# Side-chain edits in a minibinder against a bacterial copper-binding protein

The target is a bacterial copper-binding protein.

Target sequence: MLLRITVAASCGLTLALAAATAQAQVGGNLAAGPPLDIHLEITTSSDGPVLSTAEFDLVTGDYYRLNITSDGTESWRLEVDELLRNSHLRLVTINGIEVHLQALAFRAIEFDVGGTAQFSFTPIRTGTFGFTVGDVPSVQRQRADGGRTVTGTFTVE

Starting binder: QEYSNHIKLFFYDARGRLFLHLDFRQRGDRTIVFLYDPDNRLRAVLTVSPDDSIDVDEILRKYDQ

In silico complex, binder last:
Amino acid sequence: MLLRITVAASCGLTLALAAATAQAQVGGNLAAGPPLDIHLEITTSSDGPVLSTAEFDLVTGDYYRLNITSDGTESWRLEVDELLRNSHLRLVTINGIEVHLQALAFRAIEFDVGGTAQFSFTPIRTGTFGFTVGDVPSVQRQRADGGRTVTGTFTVE
Amino acid sequence: QEYSNHIKLFFYDARGRLFLHLDFRQRGDRTIVFLYDPDNRLRAVLTVSPDDSIDVDEILRKYDQ
């Protein structure tokens, strides 16, 4: 009586299940395609600037284009130095004018009126990098509270 | 179209000193380039045609730091 069970070893395929619980926005591939567009919209309240989001989740080595708009109601200063020091900056465009640079990144953008600024970049270091939007220096000096400021973060993994 | 499209970029050296700022004026206006020395004094003011890109490295090379 035959009691031999031949088990065909169907192996060699391992399912690498990576359950990503903390997810970032996957950017573009610098070698193959356009950047992933990400957006920061600045509007105005009596209490200060209002951000469309204060949190960006990014991936090291991926290619992004940050599109920054201001509604033009008041002057706002964006400071983004921490991210830029930890990224490779590719292109800056202001109202369709390209700004070419290689060594030093800009650190701040001031919107005295409504408009759009863009920068394309690849984060090269992981970390949490703060950014601020607030009153321009002349307004900061005039205000009794020292100026209005909102803080956000870029989290790069 | 927009007459009040003033966007400014501010560039700082490794010690955090302002060395360059760009003023993007109204549409069709020339872009203004402000250069500063290490003492935060205005060194030069340049204009660039709105039809041209801004080459920061070329500007800095021309003015030798």

All structures and outcomes here are computed, with each verdict set by a prediction model's interface score rather than by experiment.

## Binder strands 2 and 3 and the loops

The mutant Q26G is level by the score with the starting design, which serves as the reference. Neither glutamine nor glycine at this site on binder strand 2 makes a steady target contact. A few contacts appear elsewhere, including a backbone hydrogen bond from binder H6 to target V113, but they bring no benefit and the edit is not kept.

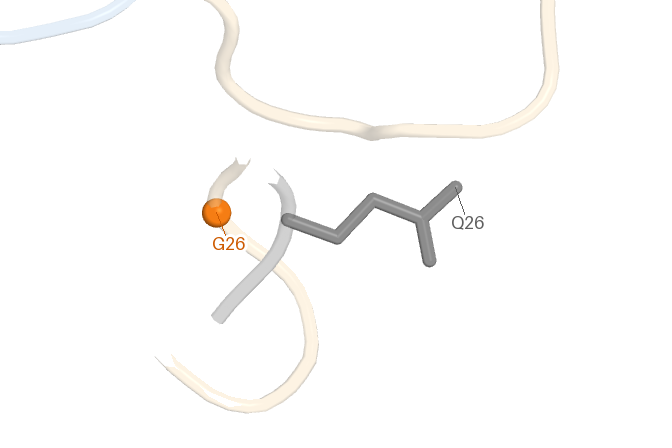
Q26G, with no target residue near enough to draw; in the close-ups the old side chain is gray, the new one orange and target residues blue. Dashes in these pictures mark polar contacts in a single prediction; the discussion ignores those that don't recur across predictions.

T31V also leaves the score essentially unchanged. On binder strand 3, threonine only grazes target I97, and the similarly shaped valine does the same. Exchanging a hydroxyl for a methyl group seems to matter little at such a marginal contact, and T31 stays.

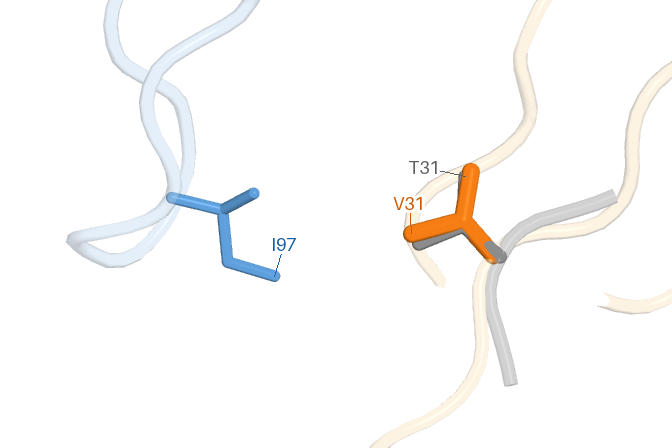
T31V beside target I97.

G28K is superior by the score and becomes the reference. Neither residue at this binder loop position touches the target steadily. Elsewhere, binder N5 now packs against target G114 and G115 and binder H6 forms the backbone bond to V113, while binder L22 leaves V99. Any effect of the lysine is probably indirect, and the H6 bond is an incomplete explanation, since it also appears in Q26G.

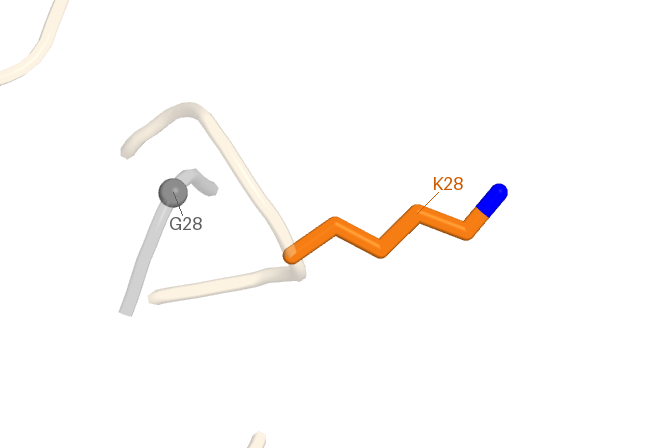
G28K, with the old binder overlaid on the new pose and no target residue within drawing range.

With D51T, the design is inferior by the score, and D51 is retained. This binder loop aspartate brushes target G96, whereas threonine has no steady partner. The N5 and H6 contacts that arrived with G28K disappear, which suggests that the loop influences how strand 1 sits, although the contacts do not show how.

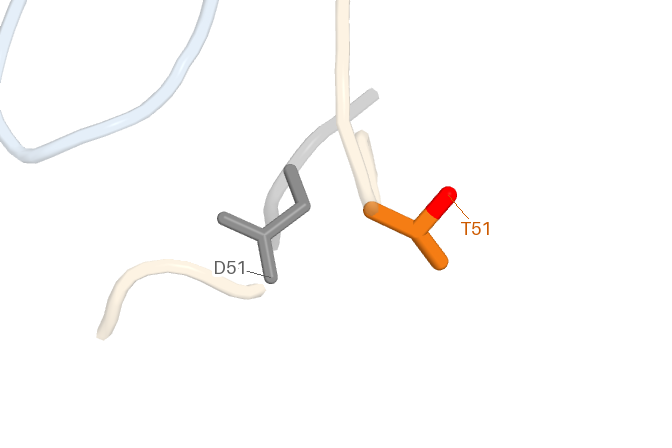
D51T, with the old binder overlaid on the new pose and no target residue close enough to appear.

## Binder strands 1 and 5

The Y12T mutant is superior by the score and replaces the reference. On binder strand 1, the tyrosine hydrogen-bonds to target R77, packs against R107 and makes a backbone bond with A105. Threonine gives up R77, keeps the other two contacts and adds a further hydrogen bond to the A105 backbone. Binder F11 and L20 also reach target L104, and binder I7 reaches I109. Removing the bulky ring may let the strand settle more closely against the target.

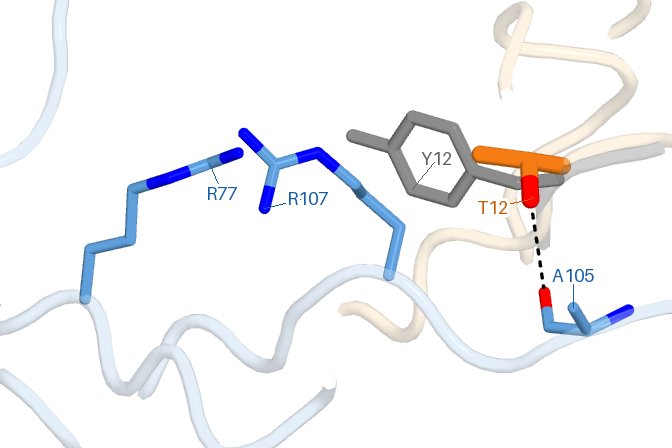
Y12T with target R77, A105 and R107.

F10D proves inferior by the score and is dropped. The phenylalanine on binder strand 1 lies across target R107, A108 and E110. Aspartate preserves the backbone bonds to R107 and A108 and forms a salt bridge with R77, but loses all of that packing. A broad ring covering the target's side chains appears to be worth more here than a new charge pair.

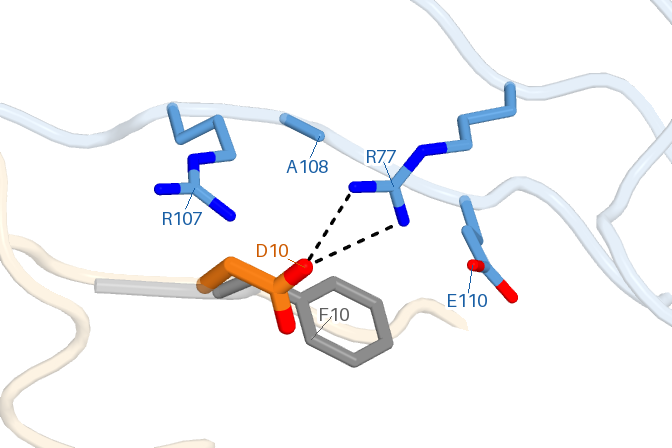
F10D with target R77, R107, A108 and E110.

At the next position on the strand, F11M is likewise inferior by the score. Binder F11 fills a nonpolar patch formed by target L101, L104, A105 and F106. Methionine retains only L101 and picks up V99, and the whole pose shifts, with binder L9 moving from target I94 to V92 and F106. Hydrophobicity alone therefore seems insufficient, as the patch suits a wide, rigid ring better than a narrow, flexible chain. F11 stays.

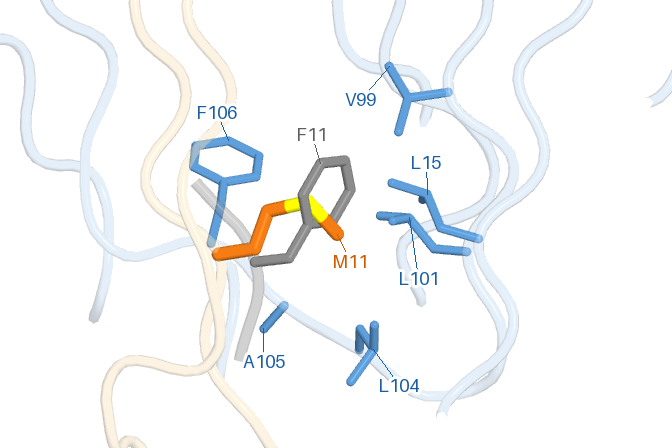
F11M, with the old binder overlaid on the new pose, among target V99, L101, L104, A105 and F106.

The score does not separate S53D from the reference, so the serine remains. On binder strand 5, S53 packs against target E98. Aspartate places a like charge near that glutamate and packs against H100. The new contact may offset the repulsion, or the site may be exposed enough for neither to matter.

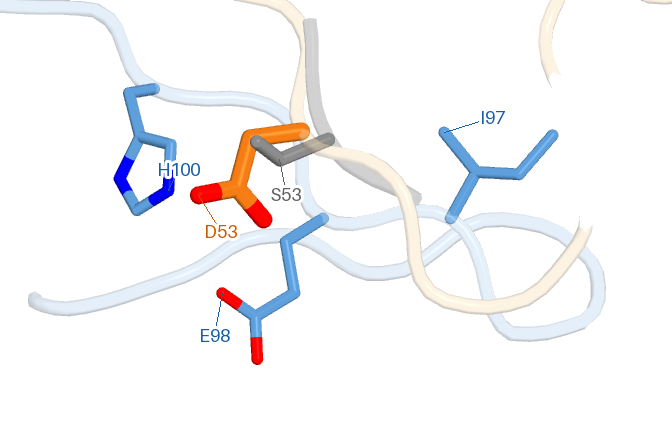
S53D near target I97, E98 and H100.

I7A is inferior by the score and is not carried forward. The isoleucine on binder strand 1 nests among target I94, I109, F111, G115 and T116, while alanine only skims I94, E110 and F111. Farther away, binder T12 loses its backbone bond to A105, and binder F19 and L20 leave L104. The likely cause is an underfilled hydrophobic pocket, with effects that spread along the strand.

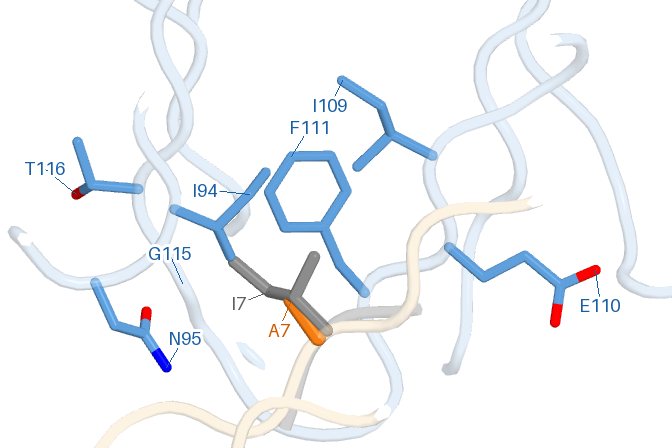
I7A among target I94, I109, F111, G115 and T116.

For T12M the score shows no real change, and threonine is retained. Methionine keeps the backbone bond with target A105 and the packing on R107, and trades the extra hydrogen bond for packing on A105. The threonine hydroxyl is thus apparently dispensable, which supports the idea that Y12T helps mainly by removing the ring.

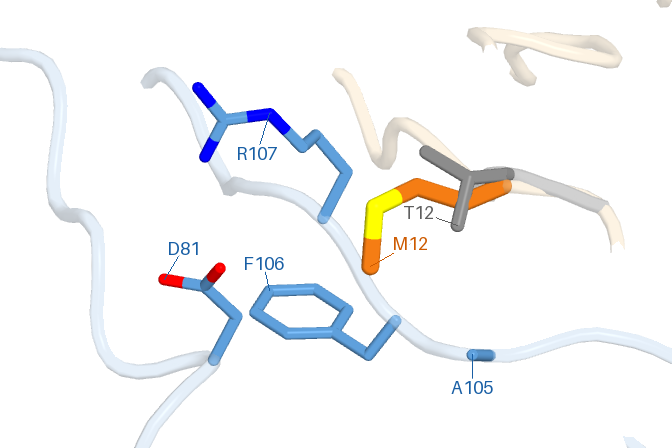
T12M with target A105, F106 and R107.

N5S is superior by the score and is adopted as the reference. Near the start of binder strand 1, asparagine packs against target G114 and G115 and hydrogen-bonds to the G115 backbone. Serine instead bonds to target N95 and to the G114 backbone. Its short polar side chain plausibly fits this spot better, linking two separate segments of the target.

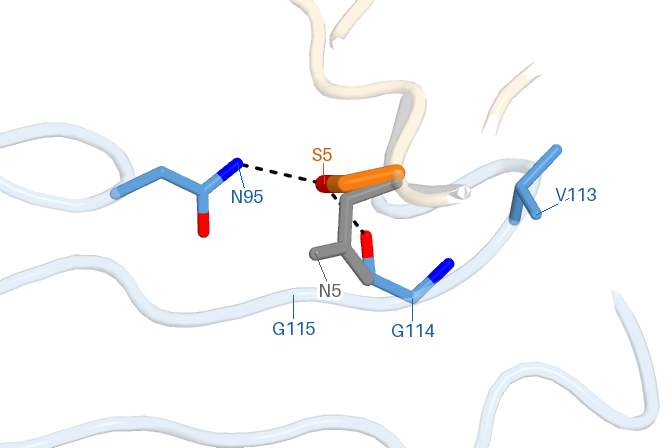
N5S with target N95, G114 and G115.

The neighboring edit H6R ties with the reference and is not kept. Histidine and arginine both pack against target D112 and V113 and make backbone bonds with them. Arginine forms no salt bridge despite the nearby aspartate, so this binder position seems to contribute largely through its main chain.

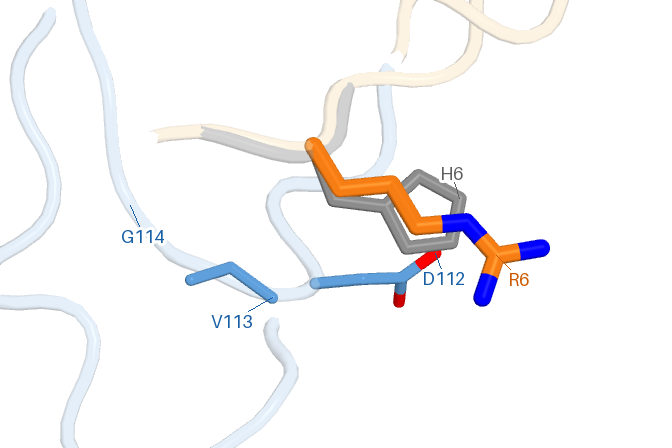
H6R alongside target D112, V113 and G114.

D52T makes no appreciable difference to the score either. This binder loop residue holds target E98 through a backbone hydrogen bond, which threonine makes just as aspartate does. Removing the negative charge brings no evident benefit, and D52 stays.

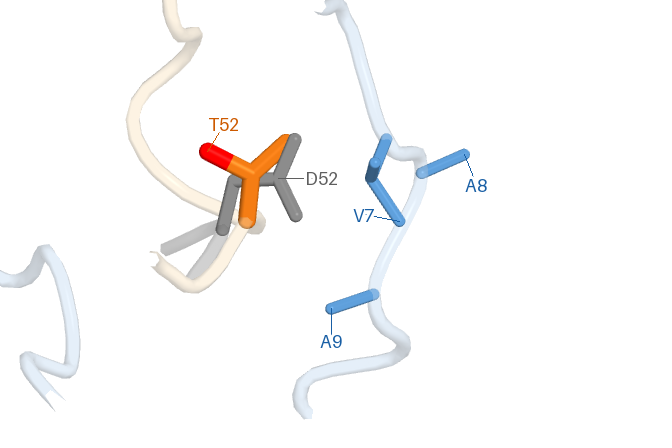
D52T, with the old binder overlaid on the new pose, and target V7, A8 and A9.

By the score, S5P is inferior, and the reference keeps its serine. Proline loses the hydrogen bonds to target N95 and G114 and merely packs against V113. It has neither a hydroxyl nor a backbone NH to donate, and it restricts the main chain, so it is probably a poor match for this polar site.

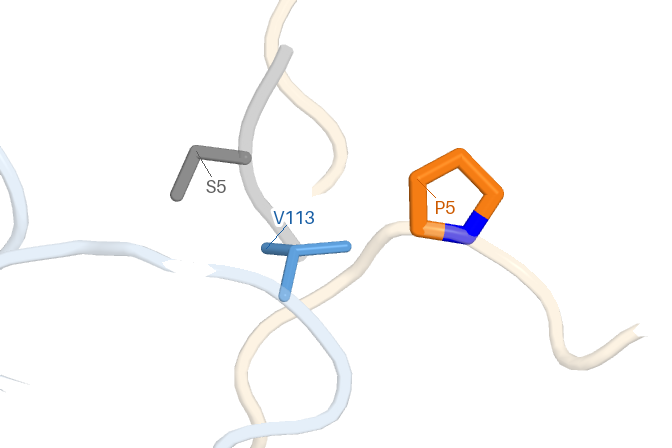
S5P next to target V113.

## Binder strands 2 and 5 along the target's nonpolar surface

The F24E mutant is far inferior by the score and is discarded. From binder strand 2, F24 packs against target I94 and V99. Glutamate abandons both and hydrogen-bonds to N95. Binder F19 and L20 also lose L104, and binder H6 loses its backbone bond to V113. One polar contact seems unable to compensate for removing a ring from a hydrophobic surface and putting a charge in its place.

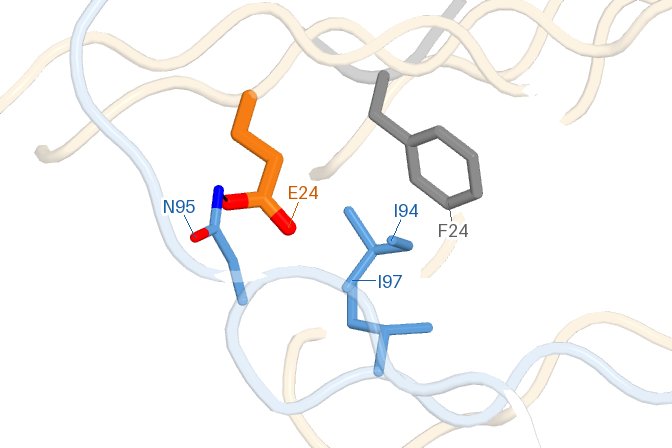
F24E with target I94, N95 and I97.

I54V scores on a par with the reference, which keeps its isoleucine. On binder strand 5, the shorter valine no longer packs against target I97 but preserves the backbone bonds to E98 and H100. Both residues are β-branched and well suited to a strand, so the pairing probably matters more here than the extra carbon.

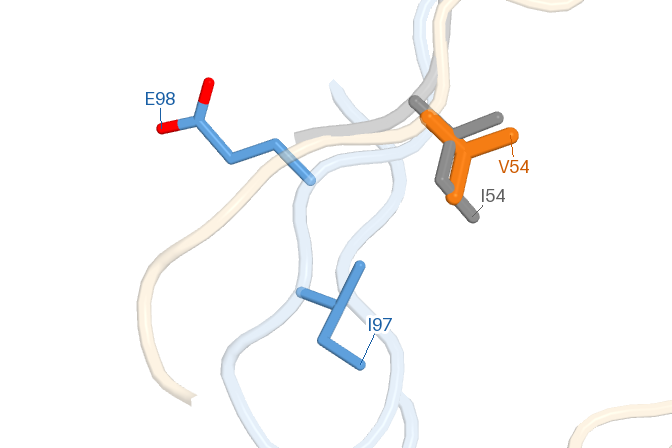
I54V beside target I97 and E98.

Q26P is far inferior by the score and is not adopted. In the current reference, binder Q26 packs against target N95, which proline scarcely reaches. Binder S5 also loses its bond to N95, and binder D57 stops packing against L101 and Q102. Glycine is tolerated here in the starting design, so the damage more likely comes from proline distorting strand 2 than from the missing glutamine.

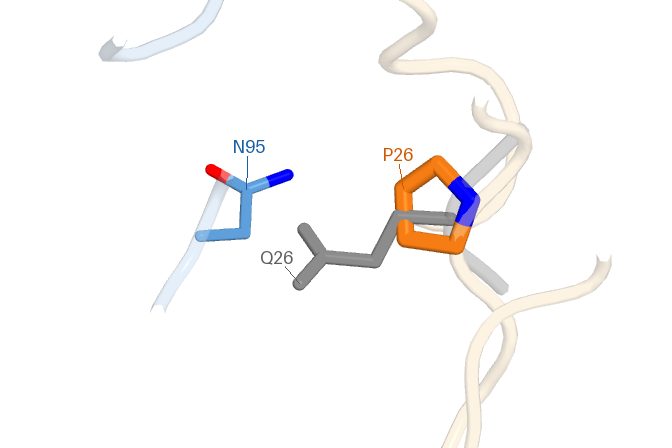
Q26P near target N95.

F24N, too, is far inferior by the score, and F24 stays. The phenylalanine rests on target I94 and V99, but with asparagine the model cannot place the binder with confidence, so no new contacts can be assigned. Because a neutral polar residue also fares badly, charge alone is unlikely to explain F24E. The shared feature is loss of the large nonpolar side chain, which may support the binder's fold as well as the interface.

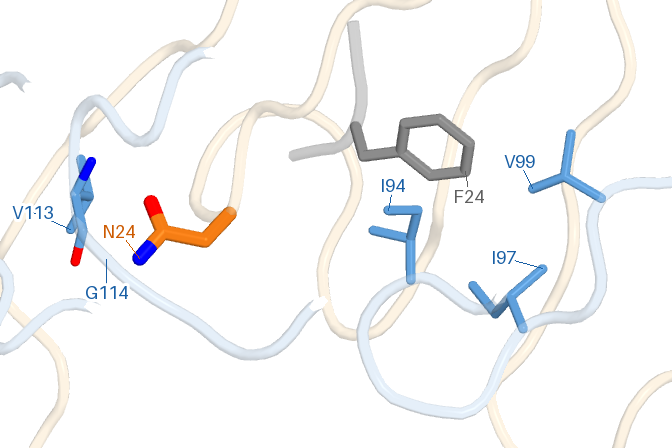
F24N, overlaid on the earlier design's pose, with target I94, I97 and V99.

With F19I the score is about the same, and the edit is not kept. Isoleucine on binder strand 2 packs against target L104 as phenylalanine does, although the adjacent binder L20 loses that contact. An aliphatic side chain appears adequate at this site.

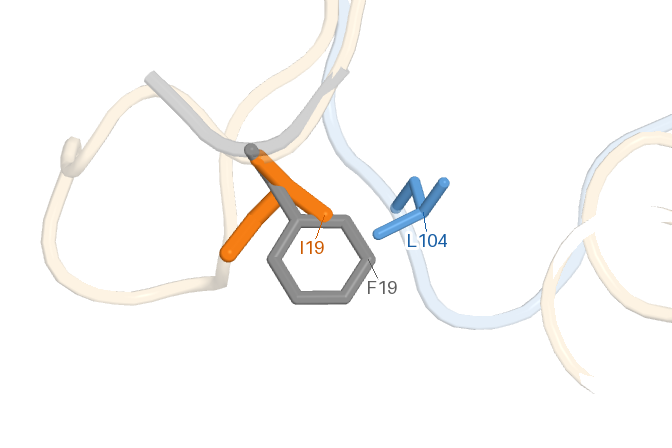
F19I against target L104.

## What the target asks of a binder

The best design carries N5S, Y12T and G28K. It is far superior to the starting design by the score, and its interface is predicted with confidence.

Final binder: QEYSSHIKLFFTDARGRLFLHLDFRQRKDRTIVFLYDPDNRLRAVLTVSPDDSIDVDEILRKYDQ

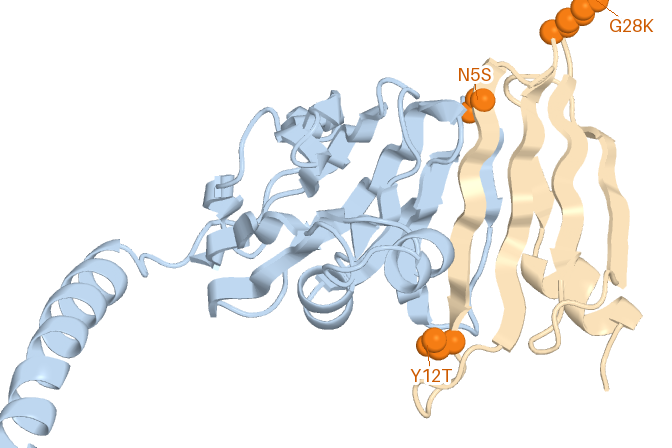
The whole final complex, with the target in pale blue, the binder in pale orange and side chains that differ from the start as orange spheres.

The predictions favor a binder that pairs its backbone with two stretches of the target: strand 1 along A105 to V113, and binder residues 52 to 56 along E98 to H100. Positions 6, 52 and 54 appear to work mostly through these main-chain bonds and tolerate the substitutions tried.

Large nonpolar side chains carry much of the modelled interface. The predictions favor a bulky aliphatic residue at binder position 7 against target I94, I109 and F111, and aromatic rings at position 10 over R107 to E110, at 11 against L101, L104 and F106, and at 24 on I94 and V99. At position 19, either phenylalanine or isoleucine serves against target L104.

Toward the ends of strand 1, the preferred residues are a small hydrogen-bonding serine at position 5, facing target N95 and G114, and threonine or methionine rather than tyrosine at 12. In the loops, lysine at 28 and aspartate at 51 are favored, for reasons the direct contacts do not reveal.

The predictions argue against shrinking the side chain at 7, replacing the ring at 11 with a flexible chain, trading packing at 10 or 24 for a salt bridge or hydrogen bond, and placing proline at strand positions 5 or 26.